Scientist: The target is a DNA primase/nucleoside triphosphatase C-terminal domain-containing protein from Phytophthora parasitica.

Target sequence: MTTASNEGIVNYVNELKESGLNGIVHTESQGQYRVERDIMYQHYQRWCETAGEVPDKRSKFCEKLSKLDKRITFKRYKESGATPYGFFFPIDFNQV

Starting antibody Fv, numbered sequentially along each chain: VH: DVQLQESGPSLVKPSQTLSLTCSVTGDSITKRTWSWIRKFPGNRLEYMGFVGLSGFTNYNPSLKSRISITRDTSKNQYYLDLNSVTTEDTATYYCANIKGEYWGQGTLVTVSA VL: DIVLTQSPATLSVTPGNSVSLSCRASQSVVTSLHWYQQKSHESPRLLIKYANQLESGIPSRFSGSGSGTDFTLSINSVETEDFGMYFCQQNVFWPITFGGGTKLEIK

Backbone model:
Amino acid sequence: MTTASNEGIVNYVNELKESGLNGIVHTESQGQYRVERDIMYQHYQRWCETAGEVPDKRSKFCEKLSKLDKRITFKRYKESGATPYGFFFPIDFNQV
Amino acid sequence: DVQLQESGPSLVKPSQTLSLTCSVTGDSITKRTWSWIRKFPGNRLEYMGFVGLSGFTNYNPSLKSRISITRDTSKNQYYLDLNSVTTEDTATYYCANIKGEYWGQGTLVTVSA
Amino acid sequence: DIVLTQSPATLSVTPGNSVSLSCRASQSVVTSLHWYQQKSHESPRLLIKYANQLESGIPSRFSGSGSGTDFTLSINSVETEDFGMYFCQQNVFWPITFGGGTKLEIK
């Protein structure tokens, strides 16, 4: 049983900065791109499998991701009478 | 400076696998996300897929399970394999980084009996 | 898949005149719309990223505008080296897609 590490999620953020949200289901909202929480976490888990990383639990992933890059925010949003969680990215997140 | 060069056969028979190499110089391929793009006769461009920093891949659904993109970091190369080709796969194939900053010169691959 | 429709298909122009090329998306891509030039027997060249950001090394006579579904590439005072194909590309939704192109040719 391998303990998850900050190196794994840091490398995941670097992947996002390079590839953007290509291949991740997302929606435009208020001039930003929004990725629903579980969609984001499932993409992260799949990335970890390829990278040979042990994924953090979802709650820890959500806490860490937005702290690693201030341009990423994690908050609730309204959709069809519900308030799911999502990650919000600037339009040009992969523009370094 | 970063440069890309496609290589591989110019003629492939139907039902065979089309295999291309992109050789990258001027930087490590582990620092970028790399793509394959093709241009059909008639100037239609199709984005085929990419391989990311960790080796993670994403493929155009139109190519289903026919496509594979791999890399060899020790050779600083990445590859396209396209299985079960038909004459409709005749195109100029380009390697490029995902941001479109660097492109190879392109290689024409003809699929013909 | 997001369809990008470019018009006109062909645009004939005398060098020195200015032109505008249109790209329309089947649904909003916000500002994630990029423009490429491809001259005969060359690879594509990135001109404009994110609708209006000029890529390094691209002459200032090129400019881009638009957001959502309607985008324009403008070339002030077309020069002879500008003739060729122009493609728009979106990268908001997977798969990444290209427009069908506009051929800019000498009148």

All structures and effects on binding here are computed predictions, not laboratory measurements.

What does heavy L53→H do?

Colleague: Heavy L53, in CDR-H2, rests against target helix residues N14, E15 and E18, its backbone hydrogen-bonding to E15. The variant ranks far lower than the starting design, our reference. No reliable pose emerges; perhaps a rigid, polar ring fits this surface poorly.

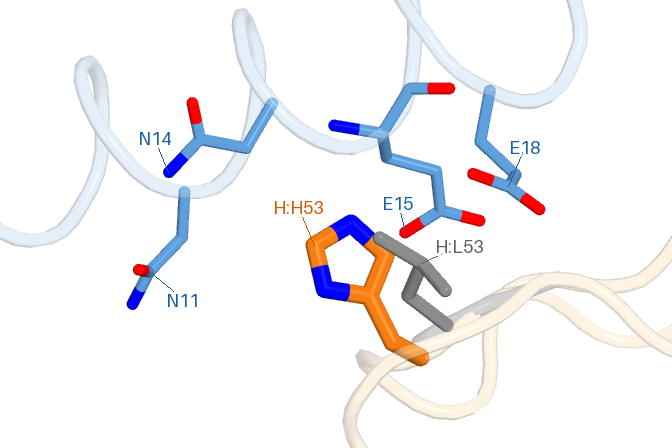
Heavy L53→H, with the old side chain gray, the new one orange, and target N11, N14, E15 and E18 blue. The close-ups each come from a single predicted structure, whose polar contacts are dashed; the text goes by what most predictions agree on, which may be fewer bonds.

Scientist: And heavy L53→V with heavy K99→M?

Colleague: Besides that leucine, this replaces a CDR-H3 lysine that salt-bridges to target E18 and hydrogen-bonds to target N94's backbone. The pair is predicted to be strongly deleterious and yields no dependable pose. Losing the charge could explain it, as could valine's shorter reach.

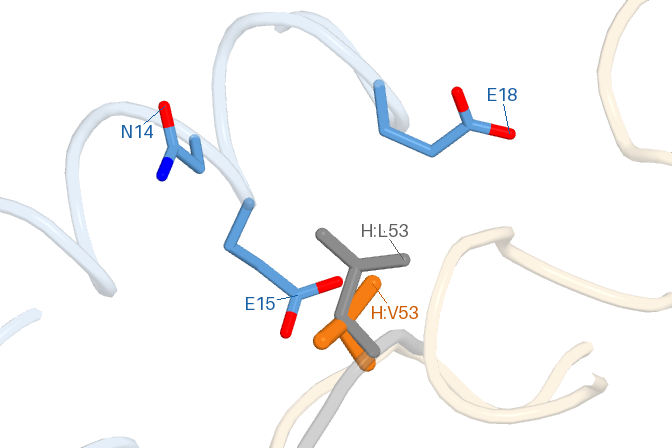
Heavy L53→V laid onto the reference pose, beside target N14, E15 and E18.

Scientist: What about heavy G52→N?

Colleague: This CDR-H2 glycine only grazes target E15. Asparagine ranks far below the reference. The binder's placement becomes uncertain, possibly because the loop has little room for a side chain here.

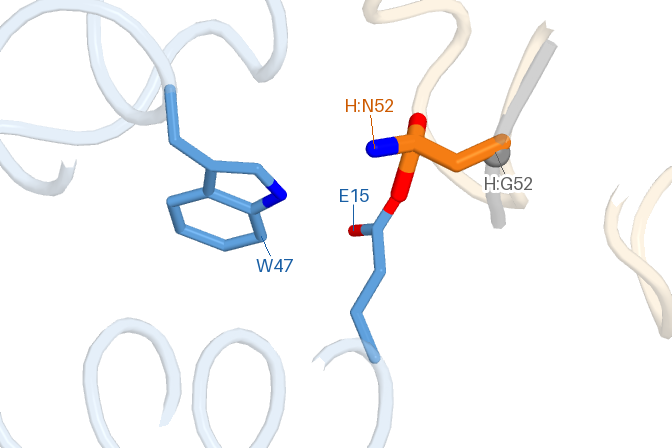
Heavy G52→N near target E15 and W47.

Scientist: How does heavy N58→A fare?

Colleague: Heavy N58, also in CDR-H2, brushes target loop residues N22 and G23. The mutation is predicted to be neutral. Alanine makes no lasting contact, suggesting that the amide contributes little in this design.

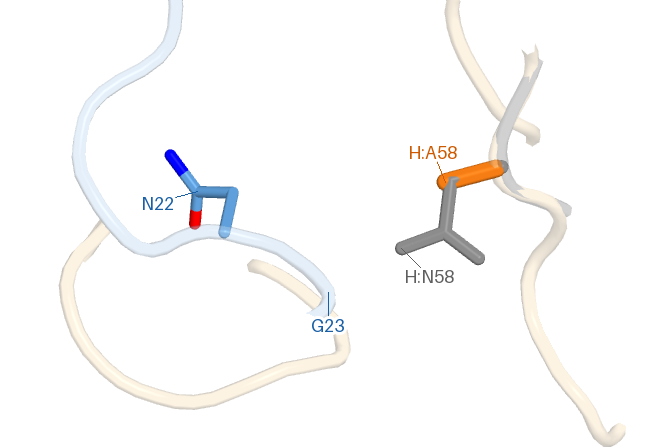
Heavy N58→A near target N22 and G23.

Scientist: And heavy S54→K with heavy F56→P?

Colleague: In CDR-H2, the serine hydrogen-bonds to target E15 and W47 and touches A51, while the phenylalanine covers target helix residues H43, R46, W47 and T50. The variant ranks far lower, with no trustworthy pose. Lysine may crowd the site, while proline removes an aromatic surface and may distort the loop.

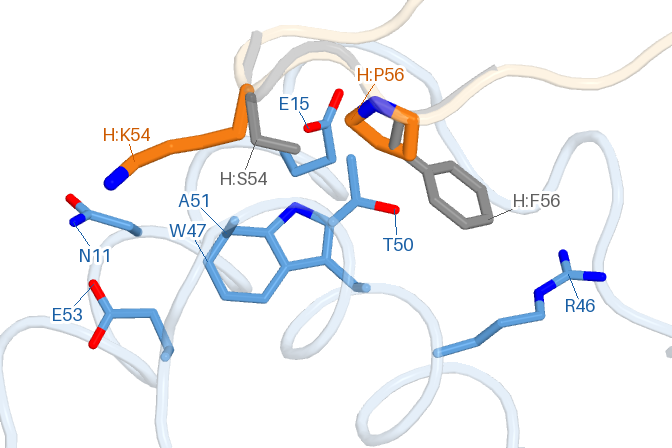
Heavy S54→K and F56→P laid onto the reference pose, near target E15, R46, W47 and T50.

Scientist: What happens with light K49→Q and light Q53→L?

Colleague: The framework lysine skims target Q95, and the CDR-L2 glutamine hydrogen-bonds to it. The variant ranks about level, so the reference stays. Both replacements only graze Q95, so that bond appears dispensable.

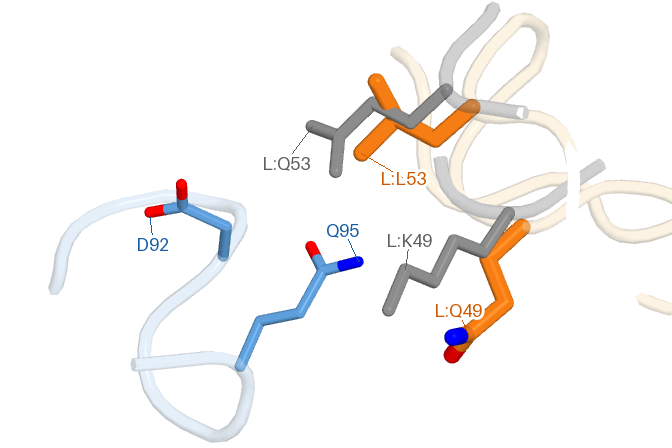
Light K49→Q and Q53→L beside target D92 and Q95.

Scientist: What about heavy T33→R?

Colleague: This CDR-H1 threonine lies against target E18, bonds to it through its own backbone, and hydrogen-bonds to target S19. Arginine is predicted to be strongly deleterious. No convincing pose forms, probably because it is too large for a position so near the helix.

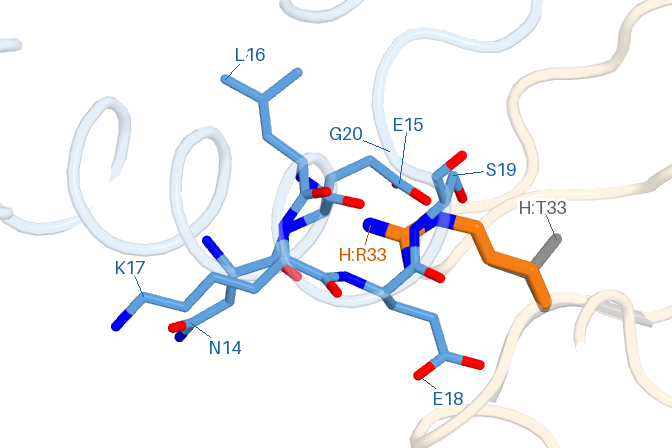
Heavy T33→R laid onto the reference pose, near target E15, E18 and S19.

Scientist: And light V92→S?

Colleague: Light V92, in CDR-L3, leans on target Y33, its backbone hydrogen-bonding to target H26. The variant ranks higher and becomes the reference. Serine keeps the backbone bond and adds a hydrogen bond to Y33, so a small hydroxyl group seems to suit the tyrosine's polar end.

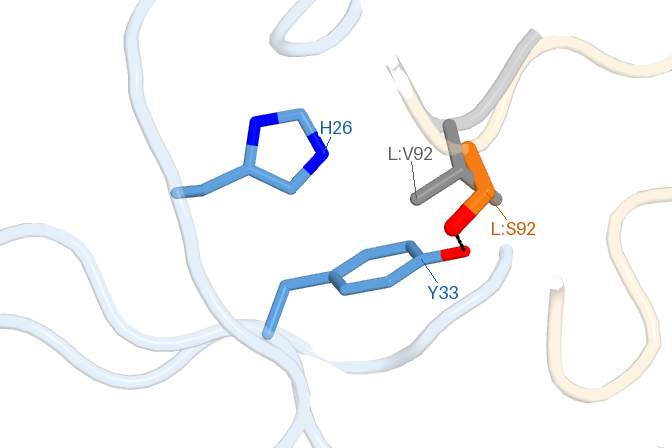
Light V92→S beside target H26 and Y33.

Scientist: How about heavy F50→R with heavy S54→T?

Colleague: The CDR-H2 phenylalanine rests on target N22, and the serine sits among target E15, W47 and A51. Together the mutations rank far lower. Arginine still meets N22 and bonds to its backbone, but threonine loses serine's hydrogen bonds, and heavy F56 leaves target R46. The added methyl may crowd the site, though either mutation could be responsible.

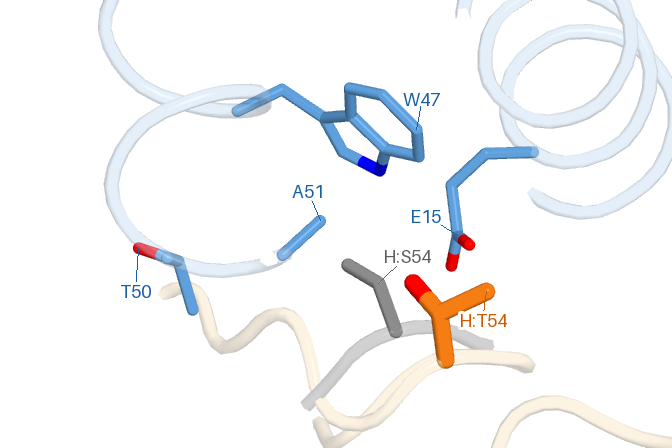
Heavy S54→T among target E15, W47, T50 and A51.

Scientist: And heavy K31→N with light K49→T?

Colleague: Heavy K31, in CDR-H1, hardly reaches target E18, while light K49 now lies against target Q95. The pair is predicted to be neutral and is not kept. Asparagine remains peripheral, threonine loses Q95, and heavy F50 gains target S19. Neither lysine looks essential.

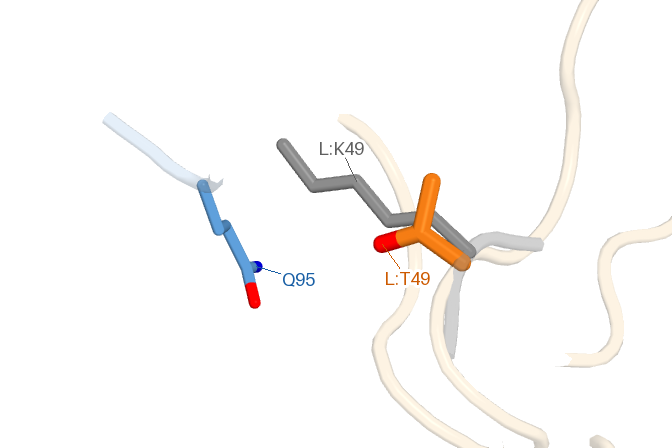
Light K49→T near target Q95.

Scientist: What do heavy I29→V and heavy N58→T do?

Colleague: The CDR-H1 isoleucine has no persistent target contact, and in this reference the asparagine hydrogen-bonds to target N22's backbone. The combination is predicted to be beneficial, and both mutations carry forward. Valine also stays off the target, and threonine merely brushes N22 and G23. These contacts don't explain the gain, and neither mutation can be credited alone.

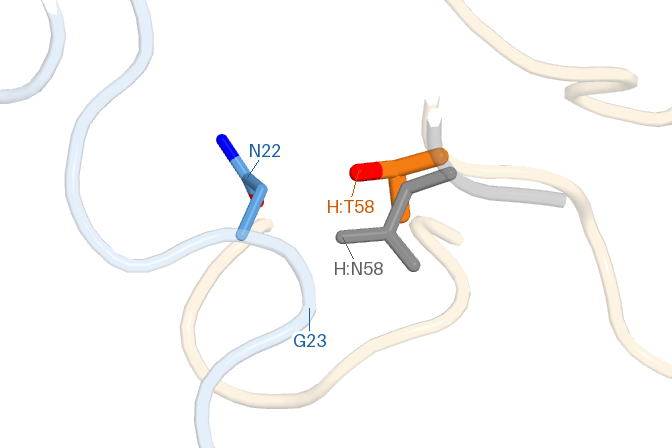
Heavy N58→T near target N22 and G23.

Scientist: What about light T31→L?

Colleague: This CDR-L1 threonine just reaches target I91. The ranking is about unchanged, so threonine stays. Leucine settles against I91 and light F93 meets target H26, but the added contact brings no evident advantage.

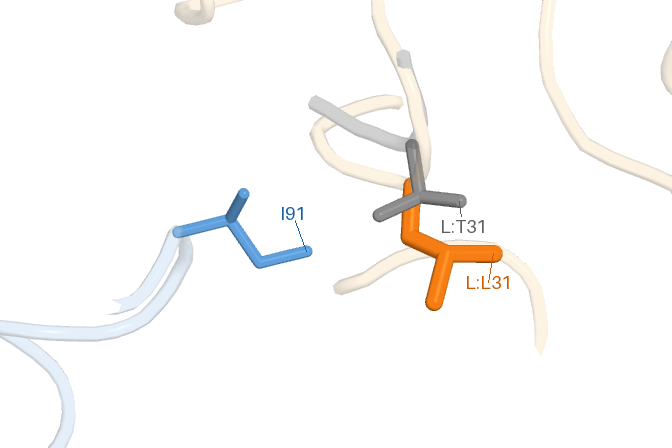
Light T31→L beside target I91.

Scientist: And heavy F56→R?

Colleague: That ring spans target H43, R46, W47 and T50. The variant ranks far below the reference. Arginine abandons the patch and only skims target E15, while heavy S54 loses target A51. The patch probably favors an aromatic face over a positive charge near R46.

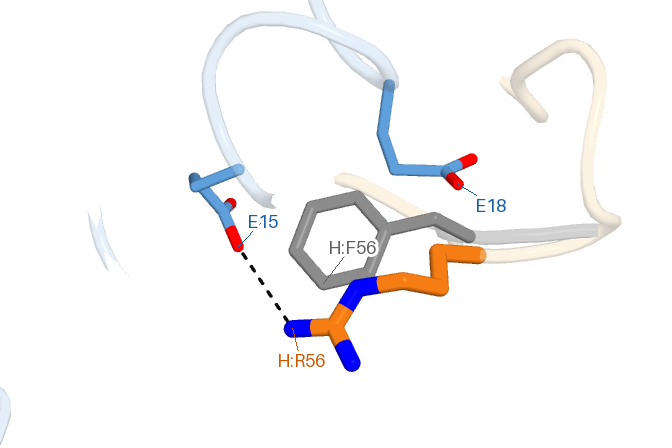
Heavy F56→R near target E15 and E18, with the reference binder laid onto the new pose.

Scientist: How does heavy T33→L fare?

Colleague: The threonine has its backbone bond to target E18 and both touches and hydrogen-bonds to target S19. Leucine is predicted to be strongly deleterious. It contacts target E15, E18 and S19 without those bonds, and heavy L53 loses target N14 and E18. As with arginine, excess bulk is the likely problem.

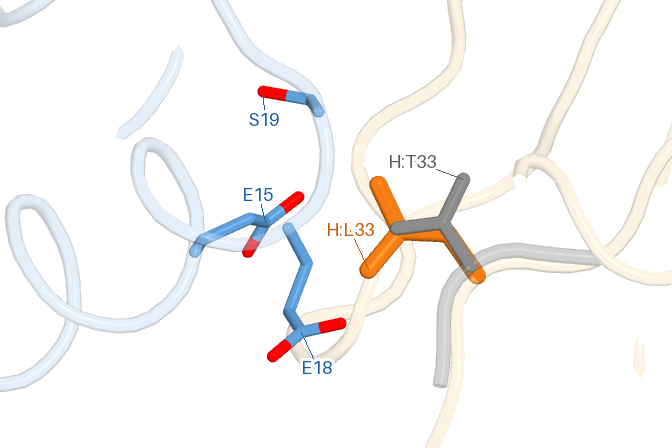
Heavy T33→L beside target E15, E18 and S19.

Scientist: And heavy S54→E with light S92→R?

Colleague: The heavy serine hydrogen-bonds to target E15 and W47, the light serine to target H26 and Y33. This variant ranks far lower. The pose changes, leaving glutamate without a stable contact and arginine salt-bridged to target E15. Large charged residues may not fit the original sites, and E15 could repel the glutamate, but the effects can't be separated.

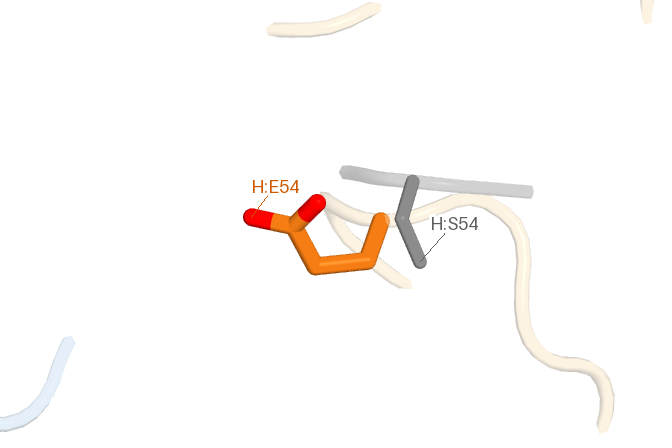
Heavy S54→E with the reference binder laid onto the new pose and no target residue near enough to draw.

Scientist: What about heavy T33→V with heavy L53→M?

Colleague: The threonine bonds to target E18 and S19, while the leucine lies along target N14, E15 and E18. The pair ranks higher and becomes the reference. Valine rests on E18 without threonine's hydrogen bonds; methionine contacts E15 and E18, retaining the backbone bond to E15.

Elsewhere, light F93 gains target H26, while heavy S54 loses target A51, light Y50 loses target I91, and heavy K99 loses its bond to target N94. Valine preserves threonine's compact shape, and flexible methionine may follow the glutamates' carbon stems well, though their individual contributions are unknown.

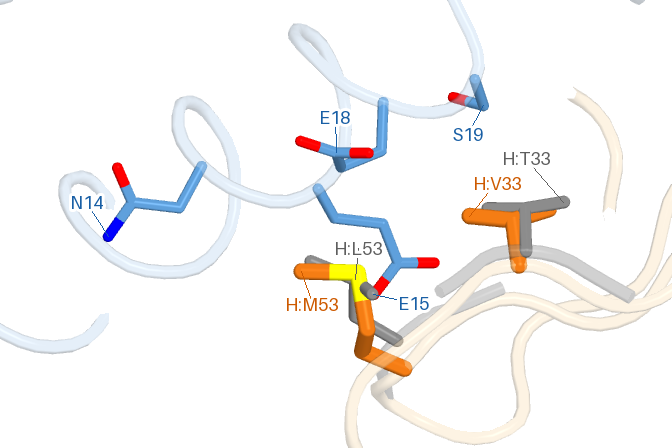
Heavy T33→V and L53→M beside target N14, E15, E18 and S19.

Scientist: And light S92→D?

Colleague: The serine now touches and hydrogen-bonds to target Y33, with its backbone bonding to target H26 and N94. Aspartate is predicted to be deleterious. It keeps Y33 and H26 but loses N94, which bonds to heavy K99 again, and light F93 slips off H26. A charge may be harder to bury here than a neutral hydroxyl.

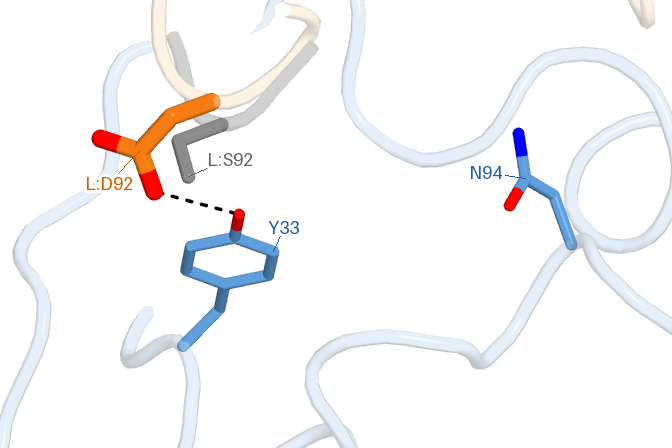
Light S92→D beside target Y33 and N94.

Scientist: Which design ranks highest overall?

Colleague: The one carrying heavy I29→V, T33→V, L53→M and N58→T with light V92→S. It ranks far above the start, and its interface is predicted with confidence.

Its sequence: VH: DVQLQESGPSLVKPSQTLSLTCSVTGDSVTKRVWSWIRKFPGNRLEYMGFVGMSGFTTYNPSLKSRISITRDTSKNQYYLDLNSVTTEDTATYYCANIKGEYWGQGTLVTVSA VL: DIVLTQSPATLSVTPGNSVSLSCRASQSVVTSLHWYQQKSHESPRLLIKYANQLESGIPSRFSGSGSGTDFTLSINSVETEDFGMYFCQQNSFWPITFGGGTKLEIK

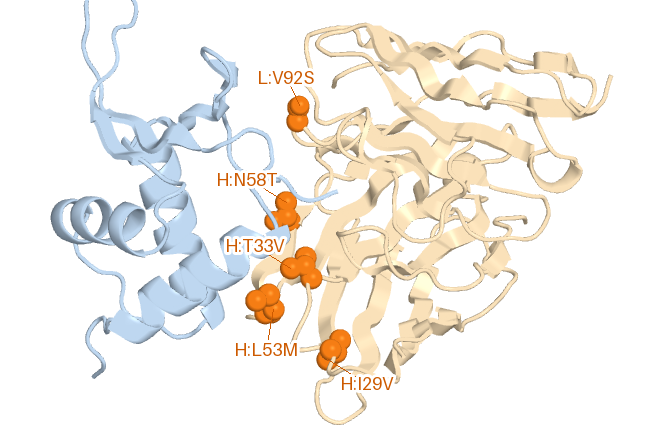
The final complex, with the target pale blue, the binder pale orange, and side chains that differ from the start as orange spheres.

Scientist: So what does this target want from a binder?

Colleague: Along the target helix bearing E15, E18 and S19, the predictions favor a compact branched residue at heavy 33 and a nonpolar chain at heavy 53, best as valine paired with methionine. They favor keeping heavy G52, and the best design retains heavy K99 opposite target E18. Around target W47, they favor aromatic heavy F56 and apparently a small hydrogen-bonding serine at heavy 54, although that serine is never changed alone.

Heavy F50, light W94 and light I96 supply nonpolar surfaces around target N22. Near target H26 and Y33, the preference at light 92 is a small, uncharged hydroxyl side chain. Heavy 31 and 58 and light 31, 49 and 53 appear more tolerant.

The predictions argue against bulk at heavy 33, histidine at heavy 53, arginine at heavy 56 and charge at light 92. A new contact tends not to help when established neighboring contacts are lost with it, unless the overall fit improves.